# Binding a mixed surface on mosquito PTRHD1

How does a helical minibinder cover a surface where nonpolar side chains lie beside charges of both signs? It has to shield the hydrocarbon from water while leaving the charged groups either solvated or paired. This site on PTRHD1, a putative peptidyl-tRNA hydrolase from mosquitoes (Culicidae), poses that problem.

Target sequence: MAAKLYMYIIVNGEIAKTWPKGALIAQCCHAVACTFHLYGSDSEYSEYFNDLDNMHKVVLEAPDATKLLGLGEALQQGDIKHKVWIEQPENIPTCIAVKPYRKEVVQKYVKKFKLLS

Starting binder sequence: GNELEEAFDEAFEELDEEADESDEKTAEGIFLRFLKKLRTAFLVFRTQLRELAERPGGDSREKLIAIIRRFVKSVRNVYKAYEKKMAELAKQ

The predicted pose of the binder on its target:
Amino acid sequence: MAAKLYMYIIVNGEIAKTWPKGALIAQCCHAVACTFHLYGSDSEYSEYFNDLDNMHKVVLEAPDATKLLGLGEALQQGDIKHKVWIEQPENIPTCIAVKPYRKEVVQKYVKKFKLLS
Amino acid sequence: GNELEEAFDEAFEELDEEADESDEKTAEGIFLRFLKKLRTAFLVFRTQLRELAERPGGDSREKLIAIIRRFVKSVRNVYKAYEKKMAELAKQ
């Protein structure tokens, strides 16, 4: 059985609590679009887009900027392609979007974070 | 990854948790939160530098200067907030 591809999106929990919903959504859209721009030639993206009705995403919450950036460092060290979105002019990390991967590849990095509710 | 880098990451995560659990109205709690905020500023700076190094361009010098200026401003703001909180504590 072929394992499905997922995009993980991890939001800054402080931003999720304090910013308007539209602003938070725009941050995630920035990160997702940028991830495709940077890594869209990777075979996982071709596979991910092969079924446009099933572009699965998992949206998680890191408690604050420090925990979010710590995830960014771990992903970088693990060679997991991703984008950390840092919003200007505030210079605040708002979210991370991870390139499409099989769930197992990313899950070990994000298992401590809860679903955004 | 690098064994030393992993040890540093784990140590900083422990310090972050200690800061979160500390009493923000004590000198120790104020200092721990100051260290956490300094680390956050550094991580933003390092992230931006890494991205610039991975994708250089004709405007790389201007982007580097902007990244450095944002970092310096962040550190100054973190320090000013720390000084203010310590001064408030001294009045009590």
């Amino acid at each position: 059985m072929a394992a499905k591809l997922y995009m993980y999106i991890i939001v800054n929990g402080e931003i999720a609590k304090t910013w308007p919903k539209g602003a938070l959504i725009a941050q995630c859209c920035h990160a997702v679009a940028c991830t495709f721009h940077l890594y869209g030639s990777d075979s996982e993206y071709s596979e991910y887009f092969n079924d446009l009705d099933n572009m699965h995403k998992v949206v998680l919450e890191a408690p604050d900027a420090t925990k979010l950036l710590g995830l960014g460092e771990a992903l970088q060290q693990g060679d997991i392609k991703h984008k950390v979105w840092i919003e200007q002019p505030e210079n605040i990390p708002t979210c991370i979007a991870v390139k499409p991967y099989r769930k197992e590849v990313v899950q070990k990095y994000v298992k401590k974070f809860k679903l955004l509710s | 990854g690098n064994e030393l880098e992993e040890a540093f990451d784990e140590a900083f995560e422990e310090l972050d948790e200690e800061a979160d659990e500390s009493d923000e109205k004590t000198a120790e709690g104020i200092f721990l939160r100051f260290l956490k905020k300094l680390r956050t500023a550094f991580l933003v700076f390092r992230t931006q530098l890494r991205e610039l190094a991975e994708r250089p361009g004709g405007d790389s010098r201007e982007k580097l200067i902007a990244i450095i200026r944002r970092f310096v401003k962040s550190v100054r703001n973190v320090y000013k907030a720390y000084e203010k909180k310590m001064a408030e504590l001294a009045k009590q």

Every structure and every shift in binding here comes from computation, not measurement.

The binder has three helices. Helix 2 runs across the target's helical residues Thr66, Leu69 and Glu73 and its strand residues Val84 and Ile86, with helices 1 and 3 on the flanks. Each candidate edits the working design, the best binder so far, and its edits carry forward only if the prediction improves.

## The central helix and its flanks

We begin with p.Glu6Asp, p.Glu13Pro, p.Thr40Val and p.Leu43His. The two helix 1 glutamates only graze the target. On helix 2, Thr40 hydrogen-bonds to target Thr66, and Leu43 rests against target Leu69 and Glu73. Predicted affinity following these edits falls sharply relative to the start.

Val40 meets target Ala65 but lacks the hydroxyl for the hydrogen bond, while His43 brings a polar ring to leucine's old neighbors. Binder Asp20 also loses its salt bridge to target Lys67, perhaps because proline distorts helix 1. Any of these could contribute.

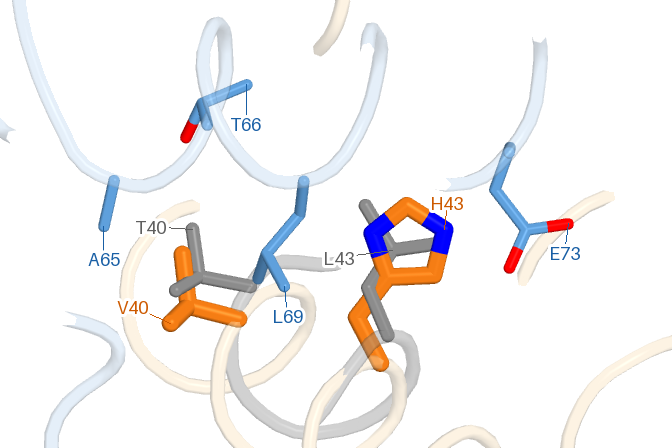
Edits p.Leu43His and p.Thr40Val beside target Ala65, Thr66, Leu69 and Glu73, with old side chains gray, new ones orange and target residues blue. Only one of the repeated predictions is pictured each time, with dashes for its possible hydrogen bonds; a bond that most other predictions lack is treated as absent in the text.

On helix 3, p.Arg70Leu replaces an arginine that lies against target Gln88 and hydrogen-bonds to target Asn91. The edit likely makes the modeled binder neither tighter nor looser. Leucine keeps only a packing contact with Asn91, which suggests that the hydrogen bond adds little.

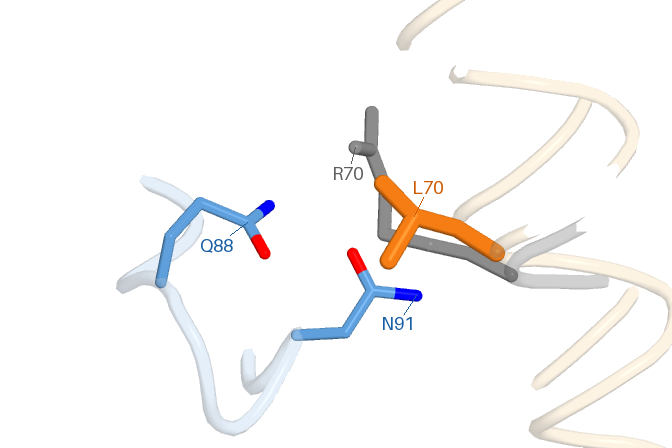
Edit p.Arg70Leu beside target Gln88 and Asn91.

What is modeled next is p.Glu6Ala, at a helix 1 position that brushes target Gln77, and it appears to leave binding unaffected. Alanine is just as peripheral. Elsewhere, binder Asp16 pairs with target Lys67 and binder Arg39 settles against target Thr66, without net benefit.

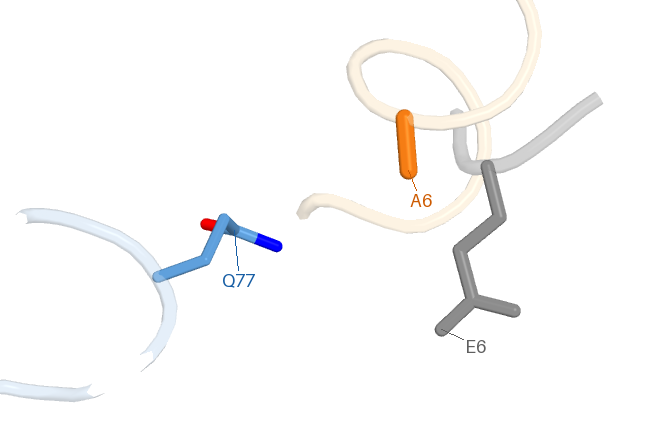
Edit p.Glu6Ala near target Gln77, with the old binder superimposed on the new pose.

## The contact face of helix 2

This candidate combines p.Thr40Leu, p.Val44Tyr, p.Thr47Lys and p.Arg50Leu. Thr40 hydrogen-bonds to target Thr66, Val44 covers target Ile86 and Pro93, and Thr47 covers target Val84 and Ile86. Arg50 forms a salt bridge with target Glu73 and leans on target Gln76. The expectation is that these edits greatly weaken binding.

No reliable binding arrangement emerges, so new contacts cannot be assigned. Crowding the nonpolar patch with a large ring and a charge is one plausible cause, and removing polar partners is another.

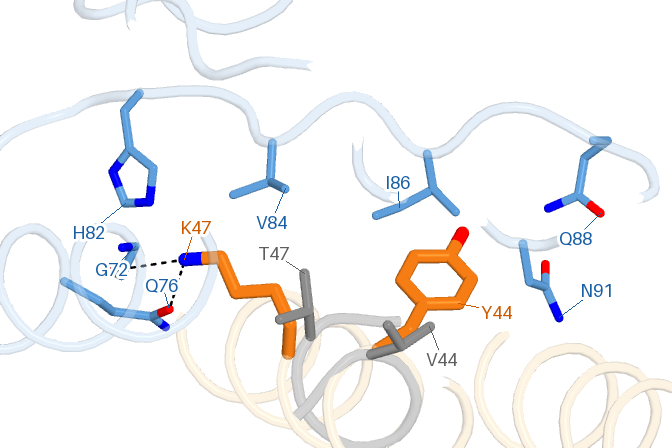
Edits p.Thr47Lys and p.Val44Tyr among target residues including Gln76, Val84, Ile86 and Asn91.

Now consider p.Lys36Arg, p.Arg39Glu, p.Glu51Lys and p.Arg55Lys. Lys36 pairs with target Asp64 and Glu51 with target Lys83, while Arg39 skims target Thr66 and the loop residue Arg55 touches target Leu38. Computed affinity decreases steeply from that of the working design.

The binder again cannot be placed with confidence. The charge reversals are reasonable suspects, particularly Lys51, which would face the target's positive Lys83 in the original arrangement.

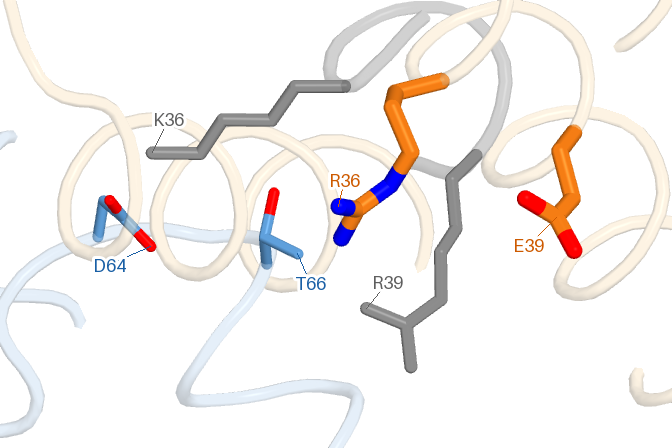
Edits p.Lys36Arg and p.Arg39Glu near target Asp64 and Thr66, with the variant superimposed on the earlier pose.

## Around target Thr66 and Lys67

The edit p.Glu17Asp shortens a helix 1 side chain that forms a salt bridge with target Lys67. The binder is predicted to be neither tighter nor looser. Aspartate still makes the bridge, so either length seems to serve.

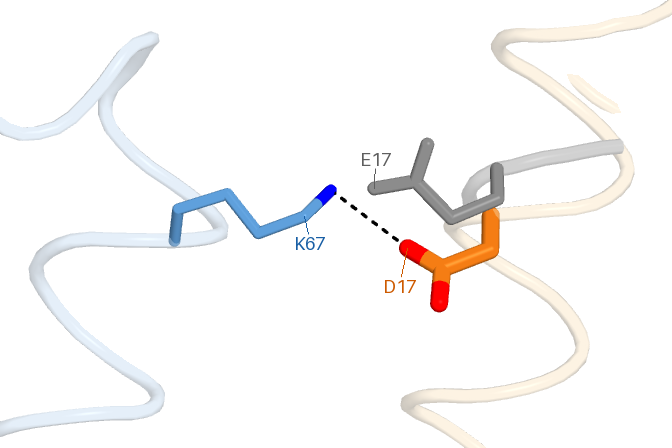
Edit p.Glu17Asp beside target Lys67.

Next come p.Glu5Pro, p.Asp16Glu, p.Lys36Phe and p.Arg50Asn. Glu5 and Asp16 make only glancing contacts, whereas Lys36 and Arg50 pair with target Asp64 and Glu73, respectively. As modeled, the combination appears to impair binding.

Neither Pro5 nor Phe36 holds a contact, and Glu16 puts negative charge near target Asp64. Asn50 hydrogen-bonds to target Gln76 but gives up Glu73, and binder Asp20 parts from target Lys67. Poorer charge pairing is a likely explanation. The starting sequence remains the working design.

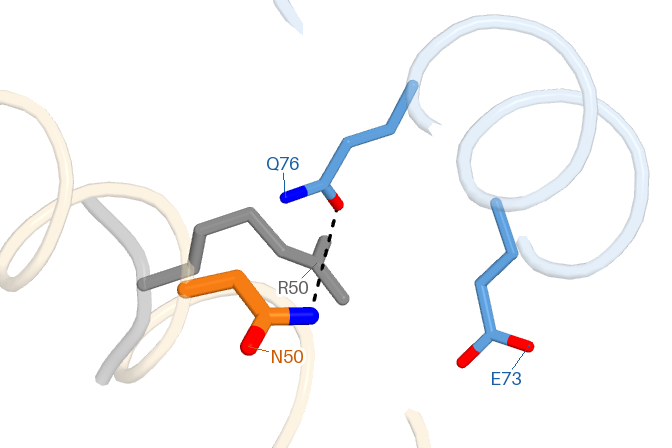
Edit p.Arg50Asn beside target Glu73 and Gln76.

On helix 2, p.Arg39Tyr replaces an arginine that hardly reaches target Thr66. The prediction is that it strengthens binding, and Tyr39 enters the working design.

The tyrosine lies against Thr66, where its flat ring probably offers a better packing surface than a flexible, charged chain. Binder Thr40 gains contact with target Ala65, and binder Asp16 bridges to target Lys67, although it also nears the target's like-charged Asp64.

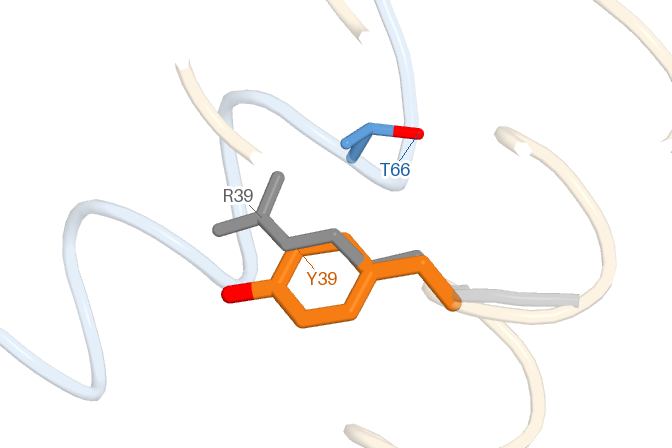
Edit p.Arg39Tyr beside target Thr66.

Take p.Glu6Asp, p.Asp9Asn, p.Tyr39Gln and p.Gln48Ser together. Glu6 grazes target Gln77, Asp9 sits near the target's acidic Glu73, and Tyr39 covers target Thr66. Gln48 touches target Ile86 and hydrogen-bonds to target Asn91. Predicted affinity, with the working design as reference, decreases.

All the replacements make only faint contacts, and binder Thr40 leaves target Ala65. Lost packing at positions 39 and 48, along with the lost hydrogen bond, probably outweighs any relief from neutralizing Asp9.

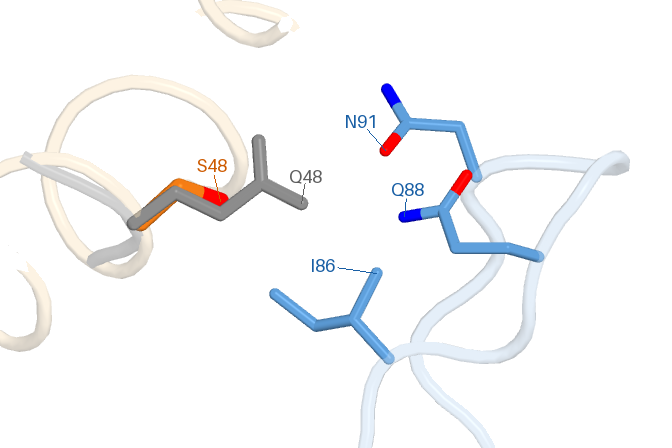
Edit p.Gln48Ser near target Ile86, Gln88 and Asn91.

Another candidate carries p.Lys36Trp, p.Leu43Asn, p.Gln48Glu and p.Arg55Asn. The original residues' target partners include Asp64, Leu69, Asn91 and Leu38, respectively. These edits are expected to make a far looser binder.

The modeled complex is too uncertain to show new contacts. Removing a salt bridge while making a central nonpolar residue polar could undermine the interface, but no single edit can be blamed.

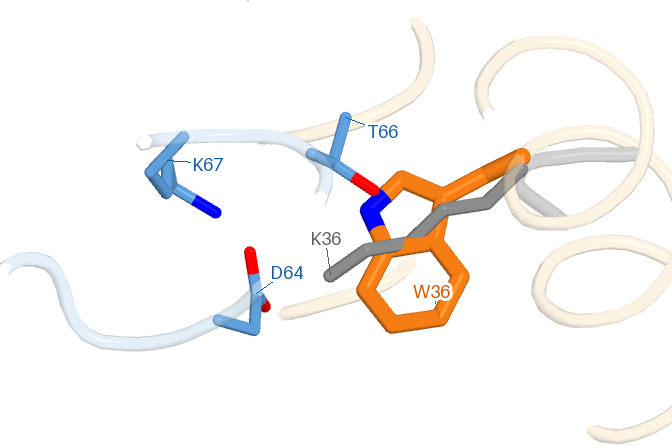
Edit p.Lys36Trp near target Asp64, Thr66 and Lys67, with the variant superimposed on the earlier pose.

## Target Glu73 and the periphery

What is modeled here is p.Arg50Tyr, replacing the arginine that pairs with target Glu73 and touches target Gln76, and it appears to impair binding. Tyrosine rests on Glu73 but cannot balance its charge. Binder Val44 gains target Leu69, while binder residues 36, 43 and 47 lose some packing. This single edit suggests that position 50 benefits from a positive charge.

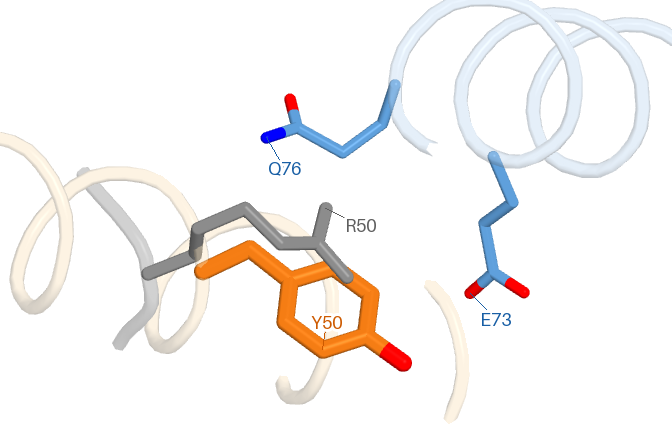
Edit p.Arg50Tyr beside target Glu73 and Gln76.

On helix 3, p.Ala81Arg changes a residue with no lasting target contact. The expectation is that it leaves binding unchanged. Arginine finds no partner either, presumably because this position lies outside the interface.

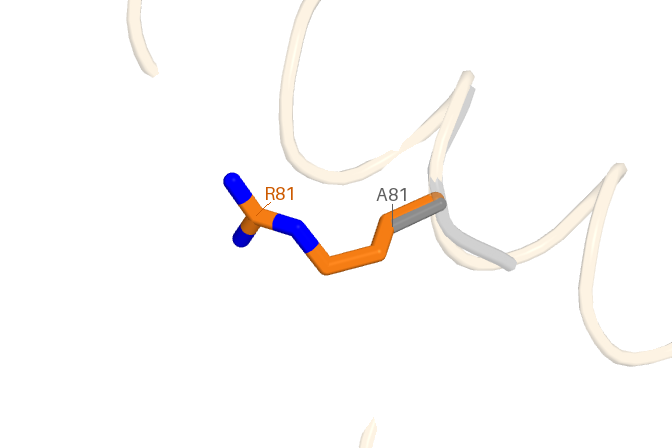
Edit p.Ala81Arg, with no target residue close enough to draw.

Now combine p.Tyr39Phe, p.Arg50Gln, p.Glu54Phe and p.Arg55His. Beforehand, binder Tyr39 covers target Thr66, Arg50 pairs with target Glu73, Glu54 skims target Gln76, and Arg55 touches target Leu38. Computed affinity following these edits drops greatly.

Phe39 has no stable contact, Gln50 offers Glu73 a hydrogen bond in place of a salt bridge, and Phe54 scarcely engages. His55 keeps Leu38 and hydrogen-bonds to the target's own Tyr39, and binder Phe12 reaches Thr66. These gains apparently cannot offset the losses, which include packing by binder Thr40 and Leu43.

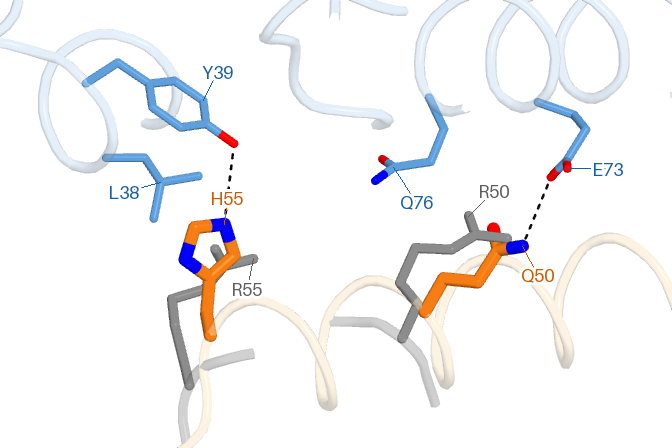
Edits p.Arg55His and p.Arg50Gln with target Leu38, Tyr39, Glu73 and Gln76.

## Helix 1 and the target's strands

The edit p.Asp16Trp replaces a helix 1 aspartate that bridges to target Lys67, touches target Thr66 and lies near target Asp64. It likely makes the modeled binder looser. Tryptophan merely grazes Thr66, so it seems to surrender the salt bridge without useful packing in return.

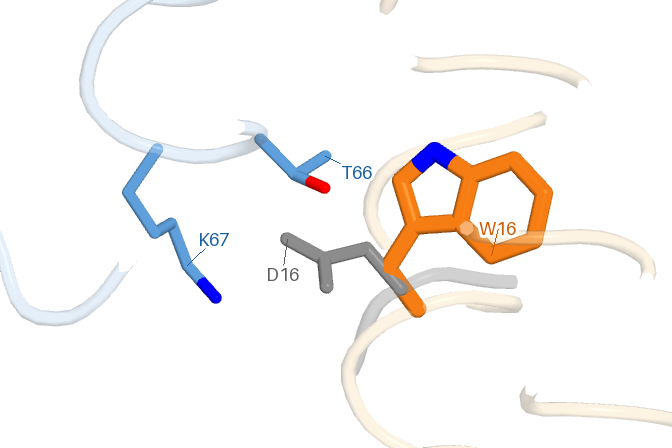
Edit p.Asp16Trp beside target Thr66 and Lys67.

Consider p.Asp16Ala, p.Glu24Pro, p.Thr47Leu and p.Val72Met. Asp16 has the contacts just described and Thr47 sits on target Val84 and Ile86, while Glu24 in a loop and Val72 on helix 3 have no target partners. In the model, the set appears to leave binding unaffected, so it is not kept.

Ala16 loses the salt bridge, Leu47 covers the same strand residues, and Pro24 and Met72 stay unengaged. A loss at 16 may cancel a gain at 47, although neither is isolated here.

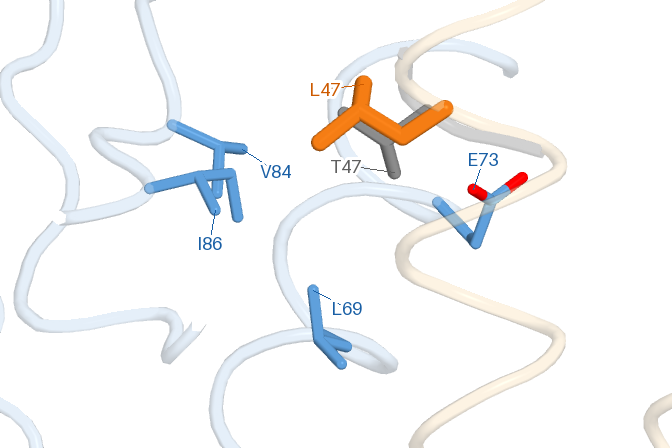
Edit p.Thr47Leu with target Leu69, Glu73, Val84 and Ile86.

The next candidate joins p.Phe12Gly, p.Glu17Asp, p.Ala27Glu and p.Thr47Leu. In the working design, Phe12 and Glu17 on helix 1 and Ala27 on helix 2 have no persistent target contacts, while Thr47 touches target Val84 and Ile86. The prediction is that these edits strengthen binding, and all are carried forward.

Only Leu47 among them contacts the target, again at Val84 and Ile86. Binder Leu43 loses contact with target Glu73, and binder Gln48 with target Ile86. Leucine plausibly suits the nonpolar strand better than threonine, this time with Asp16 retained, but the contacts alone do not explain the gain.

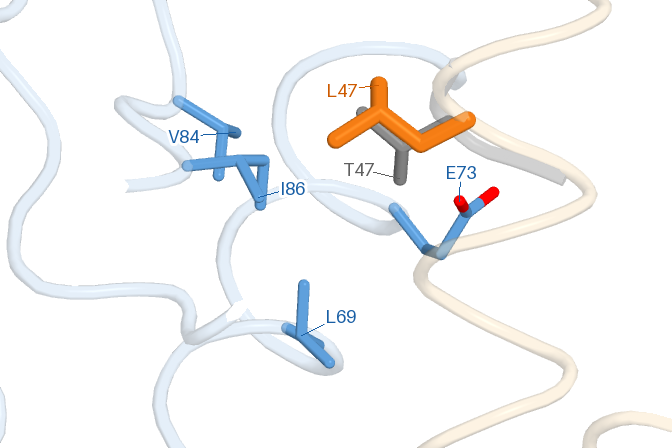
Edit p.Thr47Leu near target Val84 and Ile86, with target Leu69 and Glu73 also drawn.

## The whole interface

The best design overall carries p.Phe12Gly, p.Glu17Asp, p.Ala27Glu, p.Arg39Tyr and p.Thr47Leu. It is predicted to bind far better than the start, through a confidently modeled interface.

Final binder sequence: GNELEEAFDEAGEELDDEADESDEKTEEGIFLRFLKKLYTAFLVFRLQLRELAERPGGDSREKLIAIIRRFVKSVRNVYKAYEKKMAELAKQ

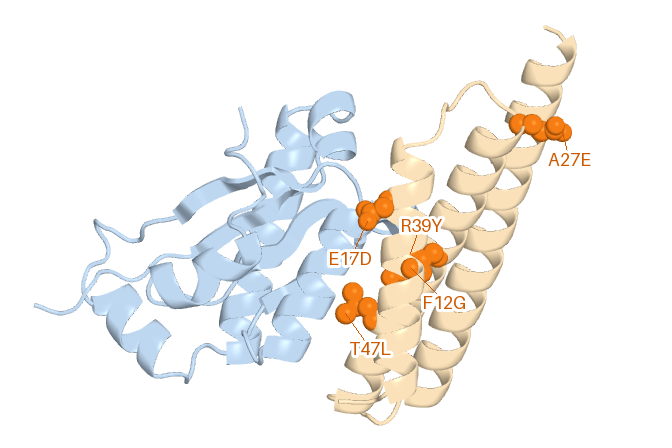
The final complex, with the target pale blue, the binder pale orange and side chains that differ from the start as orange spheres.

The predictions favor a nonpolar center on binder helix 2, with Leu43, Val44 and Leu47 covering target Leu69, Val84, Ile86 and Pro93, although these positions are tested only in combinations. The clearest single gain is binder Tyr39 against target Thr66, beside the small, hydrogen-bonding binder Thr40.

Around that center, the favored designs keep complementary charges. Binder Arg46 and Arg50 face target Glu73, binder Lys36 faces target Asp64, binder Glu51 faces target Lys83, and binder Asp16 and Asp20 face target Lys67. Of these, Arg50 and Asp16 have support from single edits. Binder Gln48 adds a hydrogen bond to target Asn91, while binder positions 6, 17, 70 and 81 tolerate the single edits tried.

The predictions argue against trading the salt bridges at 16 and 50 for aromatic bulk. Less certainly, since the edits come in groups, they also discourage charge reversals on helix 2, prolines within helix 1, and new polar or charged side chains in the nonpolar center.